A binder to this site on a bacterial Rieske (2Fe-2S) domain-containing protein had to accommodate two kinds of chemistry, formed mostly by loops: acidic side chains that are costly to bury without a partner, and aromatic and proline rings that offer nonpolar surface. All effects on binding were predictions, made by evaluating computer-modelled interfaces rather than by experiment.

Target sequence: MGHIEQENLVELIACDEVEEDFGAKVEREGAPPLAVFRLGDEFFVIDDTCTHGDASLSDGELFSNGEVSCPFHGGTFDVRSGAACKYPCVVPIKTYRTRIINNSVWIDLS

Starting antibody Fv: VH: EVQLQQSGPELEKPGASVKISCKASGYKFLSGFMNWVKQSNGKSLEWIGNILNRRGTASYNQKFKGRATLTVDKSSSTAYMQLKSLTSEDSAVYYCARDSDDDLNILYWGQGTTLTVSS VL: DIQMTQSPASLSASVGETVTITCRASKNIEMILAWYQQKQGKSPQLLVYNADELAEGVPSRFSGSGSGTQFSLKINSLQPEDFGSYYCQHLDSGRYTFGGGTKLEIK

Structure prediction before any mutation:
Amino acid sequence: MGHIEQENLVELIACDEVEEDFGAKVEREGAPPLAVFRLGDEFFVIDDTCTHGDASLSDGELFSNGEVSCPFHGGTFDVRSGAACKYPCVVPIKTYRTRIINNSVWIDLS
Amino acid sequence: EVQLQQSGPELEKPGASVKISCKASGYKFLSGFMNWVKQSNGKSLEWIGNILNRRGTASYNQKFKGRATLTVDKSSSTAYMQLKSLTSEDSAVYYCARDSDDDLNILYWGQGTTLTVSS
Amino acid sequence: DIQMTQSPASLSASVGETVTITCRASKNIEMILAWYQQKQGKSPQLLVYNADELAEGVPSRFSGSGSGTQFSLKINSLQPEDFGSYYCQHLDSGRYTFGGGTKLEIK
């Protein structure tokens, strides 16, 4: 595997471990946890910690419109864009560029 | 379309246990939480706890911890609340309630189950 | 834990009157507050969410207001079907808390 210019790829989870109606929480050594969501054949990665409170978004309900609920106070984020969509979520959540390599979800931290 | 159908009235003696069921239909049961609420004397409402249906993990109000147990049967979309070591103070109406689809800071309620605990 | 103090505990009023019910939170809860109506022998039904938004199908004579720690439900021009009990509700850290309730009775 040759390095291509300044890649910083981190493997998170196998694609078949992410069910469409559910979030998967991925712990990281030395970094905050991430939530991985599946919509159809696409995968999206966001911070797992809700920007309004300390809720785990992987425990939230993922709706077919791409919004995930925050279980502590309600509200939603768009898992594609990180936009806060419904009150009391008002601060966007960080999203991560994803890549699918060997049937696993990776993030590109470059 | 969403329906929460609870089991019928219960009559129990002090020291016994009771298990109340809540059958859900009309939505993706496994995607959310089921909450349980006690209504005493036809007035005061107390949150007992909730359970994340897909994981079966429950959280409890400290007042009920150790006496209440929340479970789910995923195949029948049914949530259960068991309350043990009953006293007359447990006589109340018990509701299951789910978080709203549109806004998770509100509840949709079942019809309630009356529990009477008497000697 | 957040405490919700609701007042009055009971209220008598006549058809056609305007009444106001209040709910005070023990700390700032922003606008994360709902109001429910409960008629005798029935489960609670949503009236207002996010402090001031009417639920679908709720008559415009109901209105919610407030933010932070002080909240009100106002019922203009009371109708016979409005008598019953009213509750405020807050959600924090996955926990629901309720006000003590207000019983609204015919005078």

Binder residues are marked HC (heavy chain) or LC (light chain), and unmarked residues belong to the target. Numbering is sequential along each chain. At the start, the HC mainly faced Asp21, Phe22, Asp59 and Glu61, while the LC covered Phe72, His73, Tyr87 and Pro88.

The first variant changed HC Gly32 to Ser and LC Ser93 to Thr. The glycine grazed Glu61, and the serine lay against Phe72, sharing a backbone hydrogen bond with it. Predicted binding was essentially unchanged, and the starting design was retained. Both replacements kept those contacts, as might be expected of a bond that needs no particular side chain.

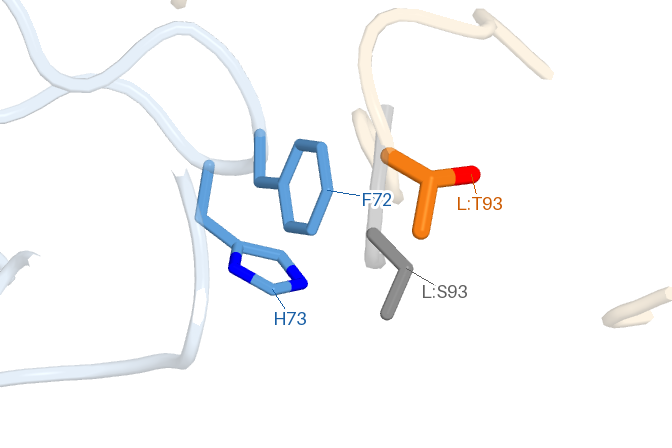
LC Ser93 to Thr beside Phe72 and His73, with the old side chain gray, the new one orange and target residues blue. In every panel, a dashed line is a polar contact in that particular model; some don't hold up in repeat predictions, and the text doesn't count them.

Next came HC Asp101 to Ser and HC Asp103 to Ser. The former aspartate sat close to the like-charged Glu61, and the latter brushed Gly75 and Tyr87. This variant ranked better and became the best design so far. HC Ser101 lightly touched Phe63, HC Ser103 made no steady contact, and HC Arg54 gained a salt bridge to Glu19. Reduced repulsion from the acidic surface was a plausible cause, although the two changes were not separated.

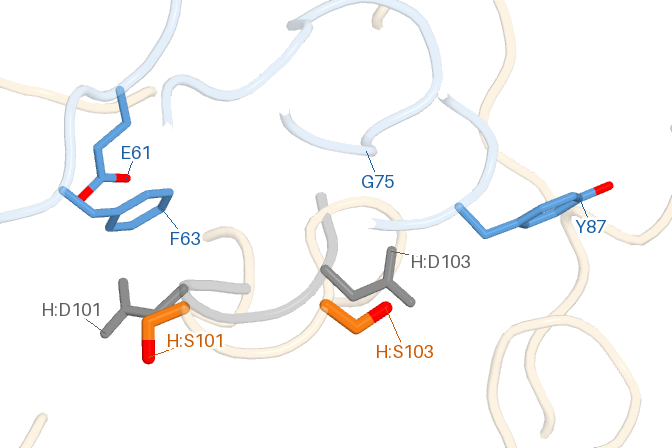
HC Asp101 to Ser and HC Asp103 to Ser, with Glu61, Phe63, Gly75 and Tyr87.

HC Gly32 to Asn was then paired with HC Arg54 to Ser. The glycine had no stable contact, whereas the arginine formed the Glu19 salt bridge, rested on Phe22 and hydrogen-bonded to the backbone of Gly23 and Ser58. By the model, the variant was far less likely to bind, and it could not be placed reliably on the target. Serine presumably lacked the reach and charge to replace arginine, though the asparagine may also have contributed.

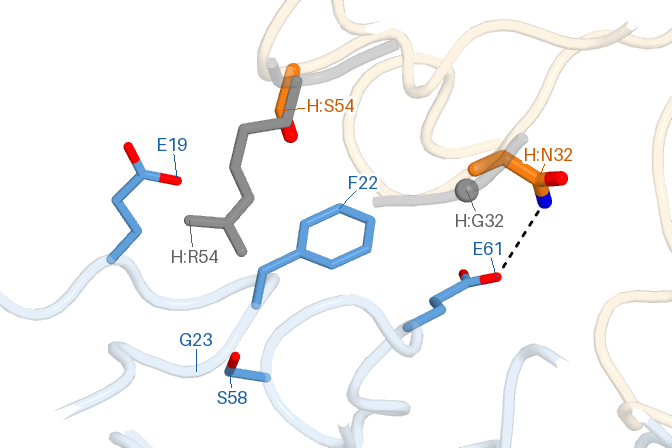
HC Gly32 to Asn and HC Arg54 to Ser, with Glu19, Phe22, Gly23, Ser58 and Glu61.

Another variant changed the same HC Gly32 to Tyr, along with LC Asn50 to Met at a position that lay against Tyr87. It ranked far worse, with no dependable binding geometry to inspect. A position that had accepted serine may have lacked room for a ring, but an effect of the methionine could not be excluded.

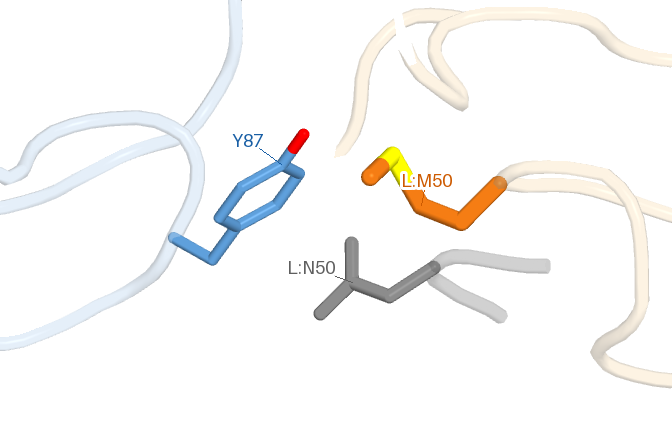
LC Asn50 to Met beside Tyr87.

HC Arg54 to Phe was tested with HC Asn105 to Ser. The arginine engaged Glu19, Phe22, Gly23 and Ser58, while the asparagine skimmed His73, Gly74, Tyr87 and Pro88. The pair was predicted to weaken binding greatly, and the placement of the antibody was again uncertain. Phenylalanine could in principle pack on Phe22, but it offered neither charge nor side-chain hydrogen bonds, a possible explanation for the decline.

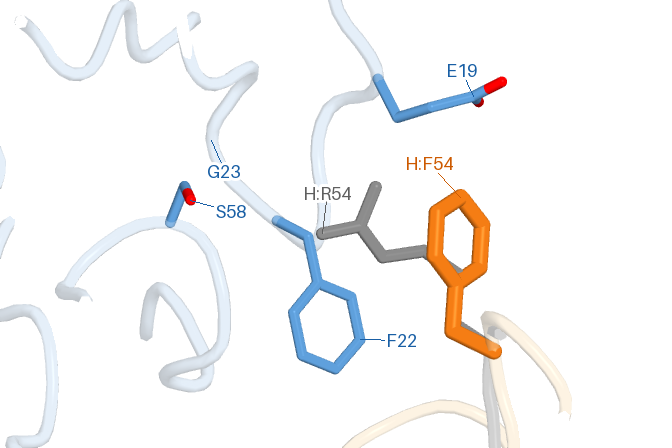
HC Arg54 to Phe, with Glu19, Phe22, Gly23 and Ser58.

The following variant combined HC Leu52 to Gly, at a residue packed against Asp59, with HC Asn105 to Val, at the edge of His73 and its neighbours. It was predicted to bind worse. The glycine made no lasting contact, the valine only grazed His73, and LC Ser93 lost a backbone hydrogen bond to His73. Thinner packing at either position could have been responsible.

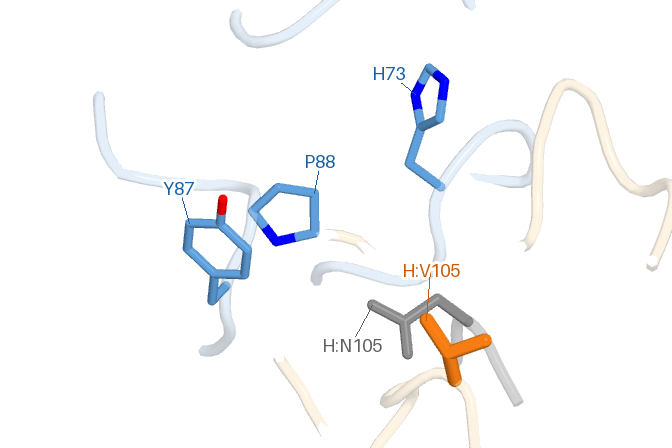
HC Asn105 to Val, with His73, Tyr87 and Pro88.

HC Ser31 to Ala and HC Ile106 to Leu followed. The serine rested against Glu61, and the isoleucine had no consistent contact with the target. The model made this variant more likely to bind, so both changes were carried forward. HC Ala31 still touched Glu61 and HC Leu106 still lacked a partner, leaving the gain unexplained by the contacts.

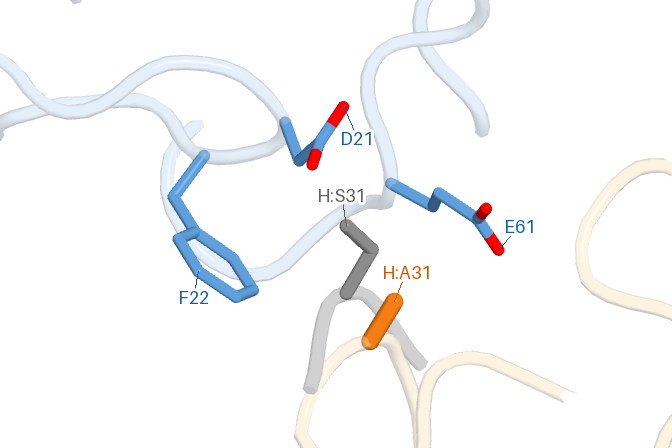
HC Ser31 to Ala, with Asp21, Phe22 and Glu61.

On that background, HC Arg54 to Met was combined with LC Ile32 to Phe. The arginine now contacted Phe22 and the Ser58 backbone, and the isoleucine lay on His73 and Pro88. The variant ranked worse. Methionine packed on Glu19 and Phe22 without the hydrogen bond, while phenylalanine extended to His52. Despite new polar contacts from the HC, LC Glu30 lost its hydrogen bond to His52, LC Met31 its bond to Tyr87, and LC Leu91 its packing on Phe72, suggesting that the larger ring disturbed its neighbours.

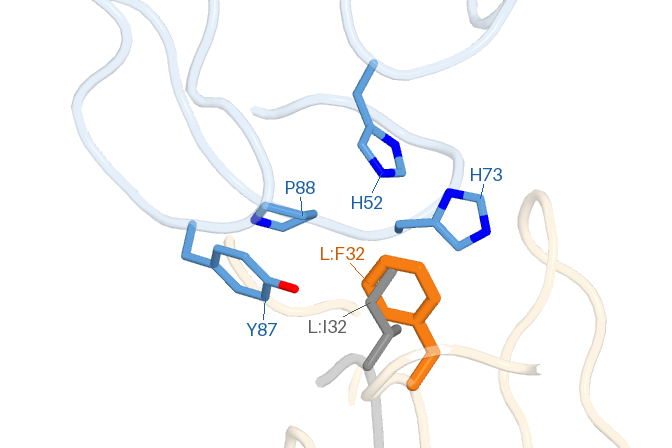
LC Ile32 to Phe, with His52, His73, Tyr87 and Pro88.

The next changes were HC Leu104 to Ile and LC Met31 to Thr. In the best design so far, the leucine covered Pro71 through Gly74, and the methionine packed on Tyr87 and bonded to it through its own backbone. Together they were predicted to weaken binding. Isoleucine retained only His73 and Gly74, and threonine hydrogen-bonded to Tyr87 but no longer packed on it. Lost contact with that ring, or an awkward fit of the β-branched isoleucine, may have outweighed a new salt bridge from HC Asp102 to Lys86.

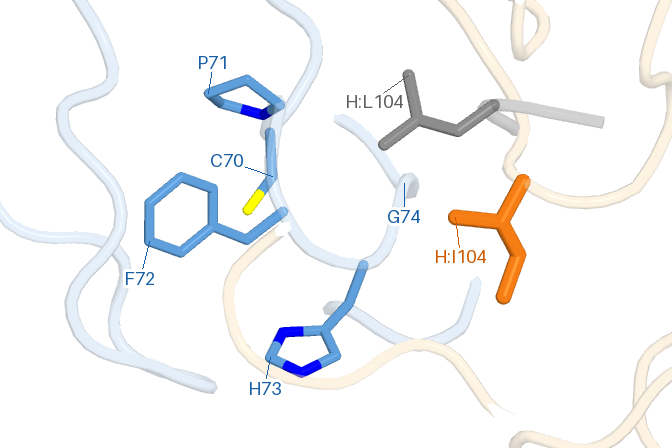
HC Leu104 to Ile beside the stretch from Cys70 to Gly74.

HC Leu104 to Ala, at the same position over Pro71 to Gly74, was then tried with LC Ser93 to Arg. The serine touched Phe72 and made backbone hydrogen bonds with it and His73. This variant was predicted to bind better and became the best design so far. LC Arg93 preserved those contacts and added a salt bridge to Asp54, while alanine only brushed His73 and Gly74. Salt bridges also appeared from HC Arg54 to Asp59 and from HC Asp102 to Lys86, although HC Ser101 lost a backbone bond to Ser69. Improved charge pairing was a likely contributor, and extensive packing by HC residue 104 seemed dispensable here.

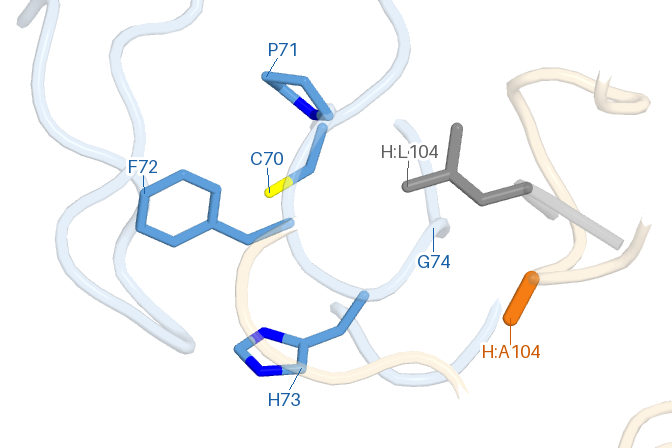
HC Leu104 to Ala beside the stretch from Cys70 to Gly74.

A further variant changed HC Ala31 to Arg, next to Glu61, and LC Arg93 to Tyr, at the partner of Asp54 and Phe72. It ranked far worse. HC Arg31 formed a salt bridge with Asp21, but HC Ser101 lost its hydrogen bond and packing with Glu61. The tyrosine kept the backbone bonds and packed on Phe72 and His73, without the Asp54 salt bridge. Added positive charge was evidently not sufficient, perhaps because it came at the expense of established polar contacts.

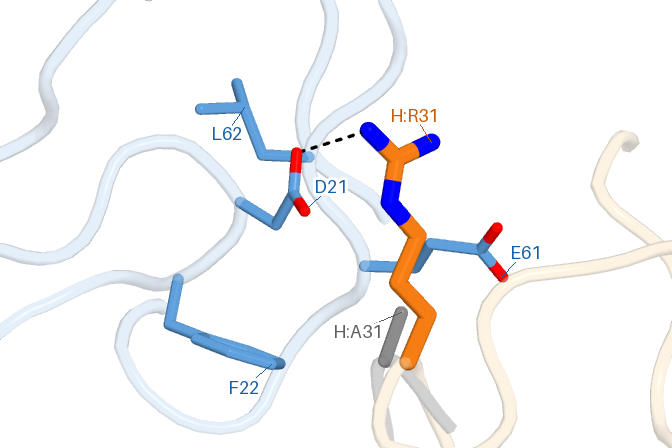
HC Ala31 to Arg, with Asp21, Phe22, Glu61 and Leu62.

HC Arg54 to Leu was examined with LC Leu91 to Asn. The arginine contacted Phe22, Ser58 and Asp59, and the leucine sat against Phe72 and His73. Binding was far less likely, according to the model. HC Leu54 kept only Phe22, and LC Asn91 traded packing on Phe72 for hydrogen bonds to that loop. HC Arg98 also lost a salt bridge to Glu61, which paired with HC Lys28 instead. Each position had arguably received the chemistry better suited to the other.

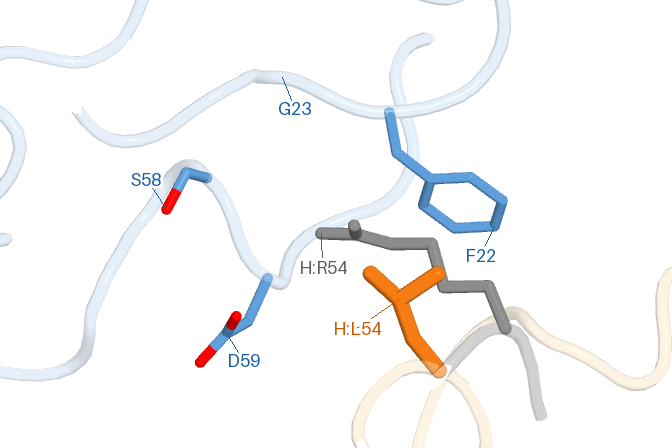
HC Arg54 to Leu, with Phe22, Gly23, Ser58 and Asp59.

HC Arg54 to Leu was also paired with LC Arg93 to Trp, replacing arginines that bridged to Asp59 and Asp54, respectively. The variant was predicted to bind much worse. Leucine again touched only Phe22, while tryptophan kept the backbone bonds and spread over Gly53, Asp54, Phe72 and His73. The broader surface apparently could not compensate for the loss of both salt bridges.

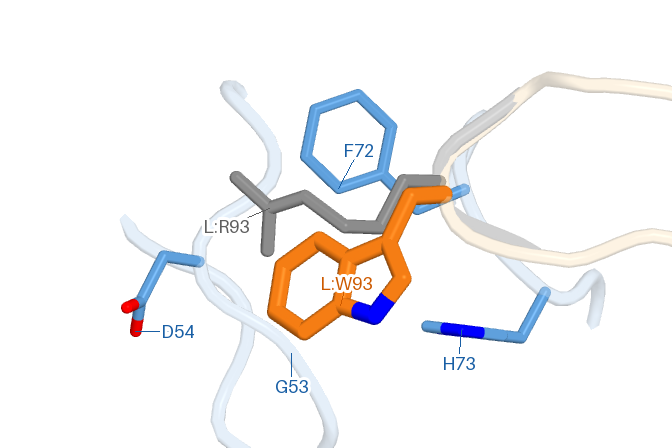
LC Arg93 to Trp, with Gly53, Asp54, Phe72 and His73.

LC Ile32 to Leu and LC Leu91 to Glu altered two residues that flanked His73, the first also touching Pro88 and the second Phe72. This combination ranked far worse. The leucine shifted to Tyr87 and Pro88, and the glutamate kept only Phe72, so neither packed on His73. HC Arg98 and HC Asp102 also lost contacts. Burying a carboxylate against an aromatic ring was probably unfavorable, though its effect was not isolated.

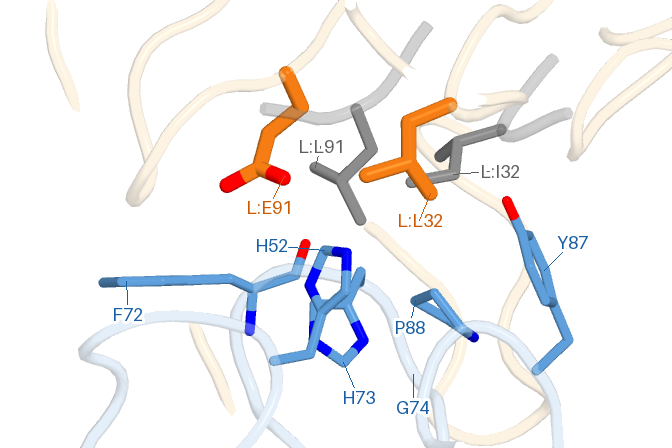
LC Ile32 to Leu and LC Leu91 to Glu, with His52, Phe72, His73, Gly74, Tyr87 and Pro88.

HC Ala31 to Ser and HC Leu52 to Phe changed residues lying against Glu61 and Asp59, respectively. They were predicted to weaken binding sharply. Both replacements kept the same partners, so the contacts gave no explanation. Because serine had been accommodated in earlier designs, the bulkier phenylalanine was the likelier cause.

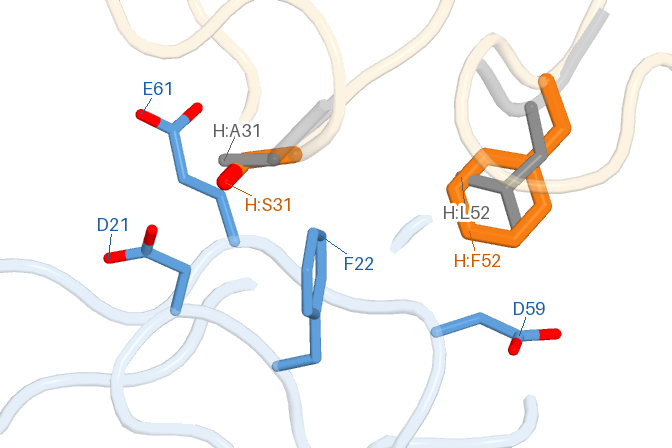
HC Ala31 to Ser and HC Leu52 to Phe, with Asp21, Phe22, Asp59 and Glu61.

The best design overall carried HC Ser31 to Ala, HC Asp101 to Ser, HC Asp103 to Ser, HC Leu104 to Ala, HC Ile106 to Leu and LC Ser93 to Arg. It ranked far better than the start, and its interface was modelled with confidence.

Final antibody Fv: VH: EVQLQQSGPELEKPGASVKISCKASGYKFLAGFMNWVKQSNGKSLEWIGNILNRRGTASYNQKFKGRATLTVDKSSSTAYMQLKSLTSEDSAVYYCARDSSDSANLLYWGQGTTLTVSS VL: DIQMTQSPASLSASVGETVTITCRASKNIEMILAWYQQKQGKSPQLLVYNADELAEGVPSRFSGSGSGTQFSLKINSLQPEDFGSYYCQHLDRGRYTFGGGTKLEIK

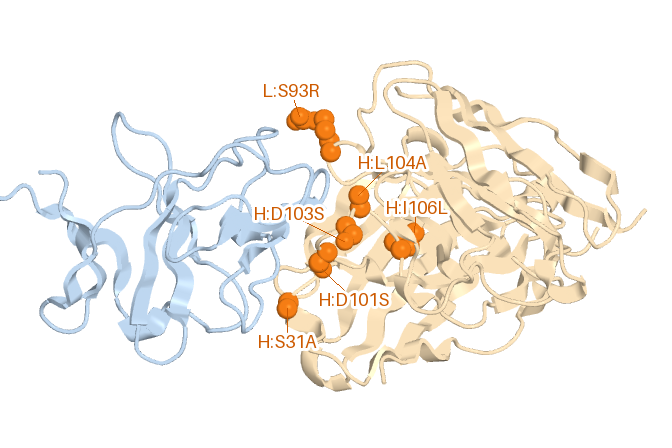
The whole final complex, with the target pale blue, the binder pale orange and side chains that differ from the start as orange spheres.

Although changes were always tested in pairs, the predictions consistently favored well-placed partners for the target's acids. Arginine suited LC position 93, facing Asp54, and HC position 54, where it combined contacts with Phe22, Ser58 and Asp59. HC Lys28, HC Arg55 and HC Arg98 supplied further salt bridges. Serine was preferred to aspartate at HC positions 101 and 103, while HC Asp102 had a complementary partner in Lys86.

Around Phe72, His73, Tyr87 and Pro88, the predictions favored the aliphatic LC Met31, LC Ile32 and LC Leu91, alongside backbone hydrogen bonds from LC residues 93 and 94. The best design also kept HC Leu52 and small residues at HC positions 31, 32 and 104. The changes to avoid, by the model, were removing the arginine at HC position 54 or LC position 93, placing polar or acidic groups at LC position 91, and introducing aromatic rings at HC positions 32 and 52 or LC position 32.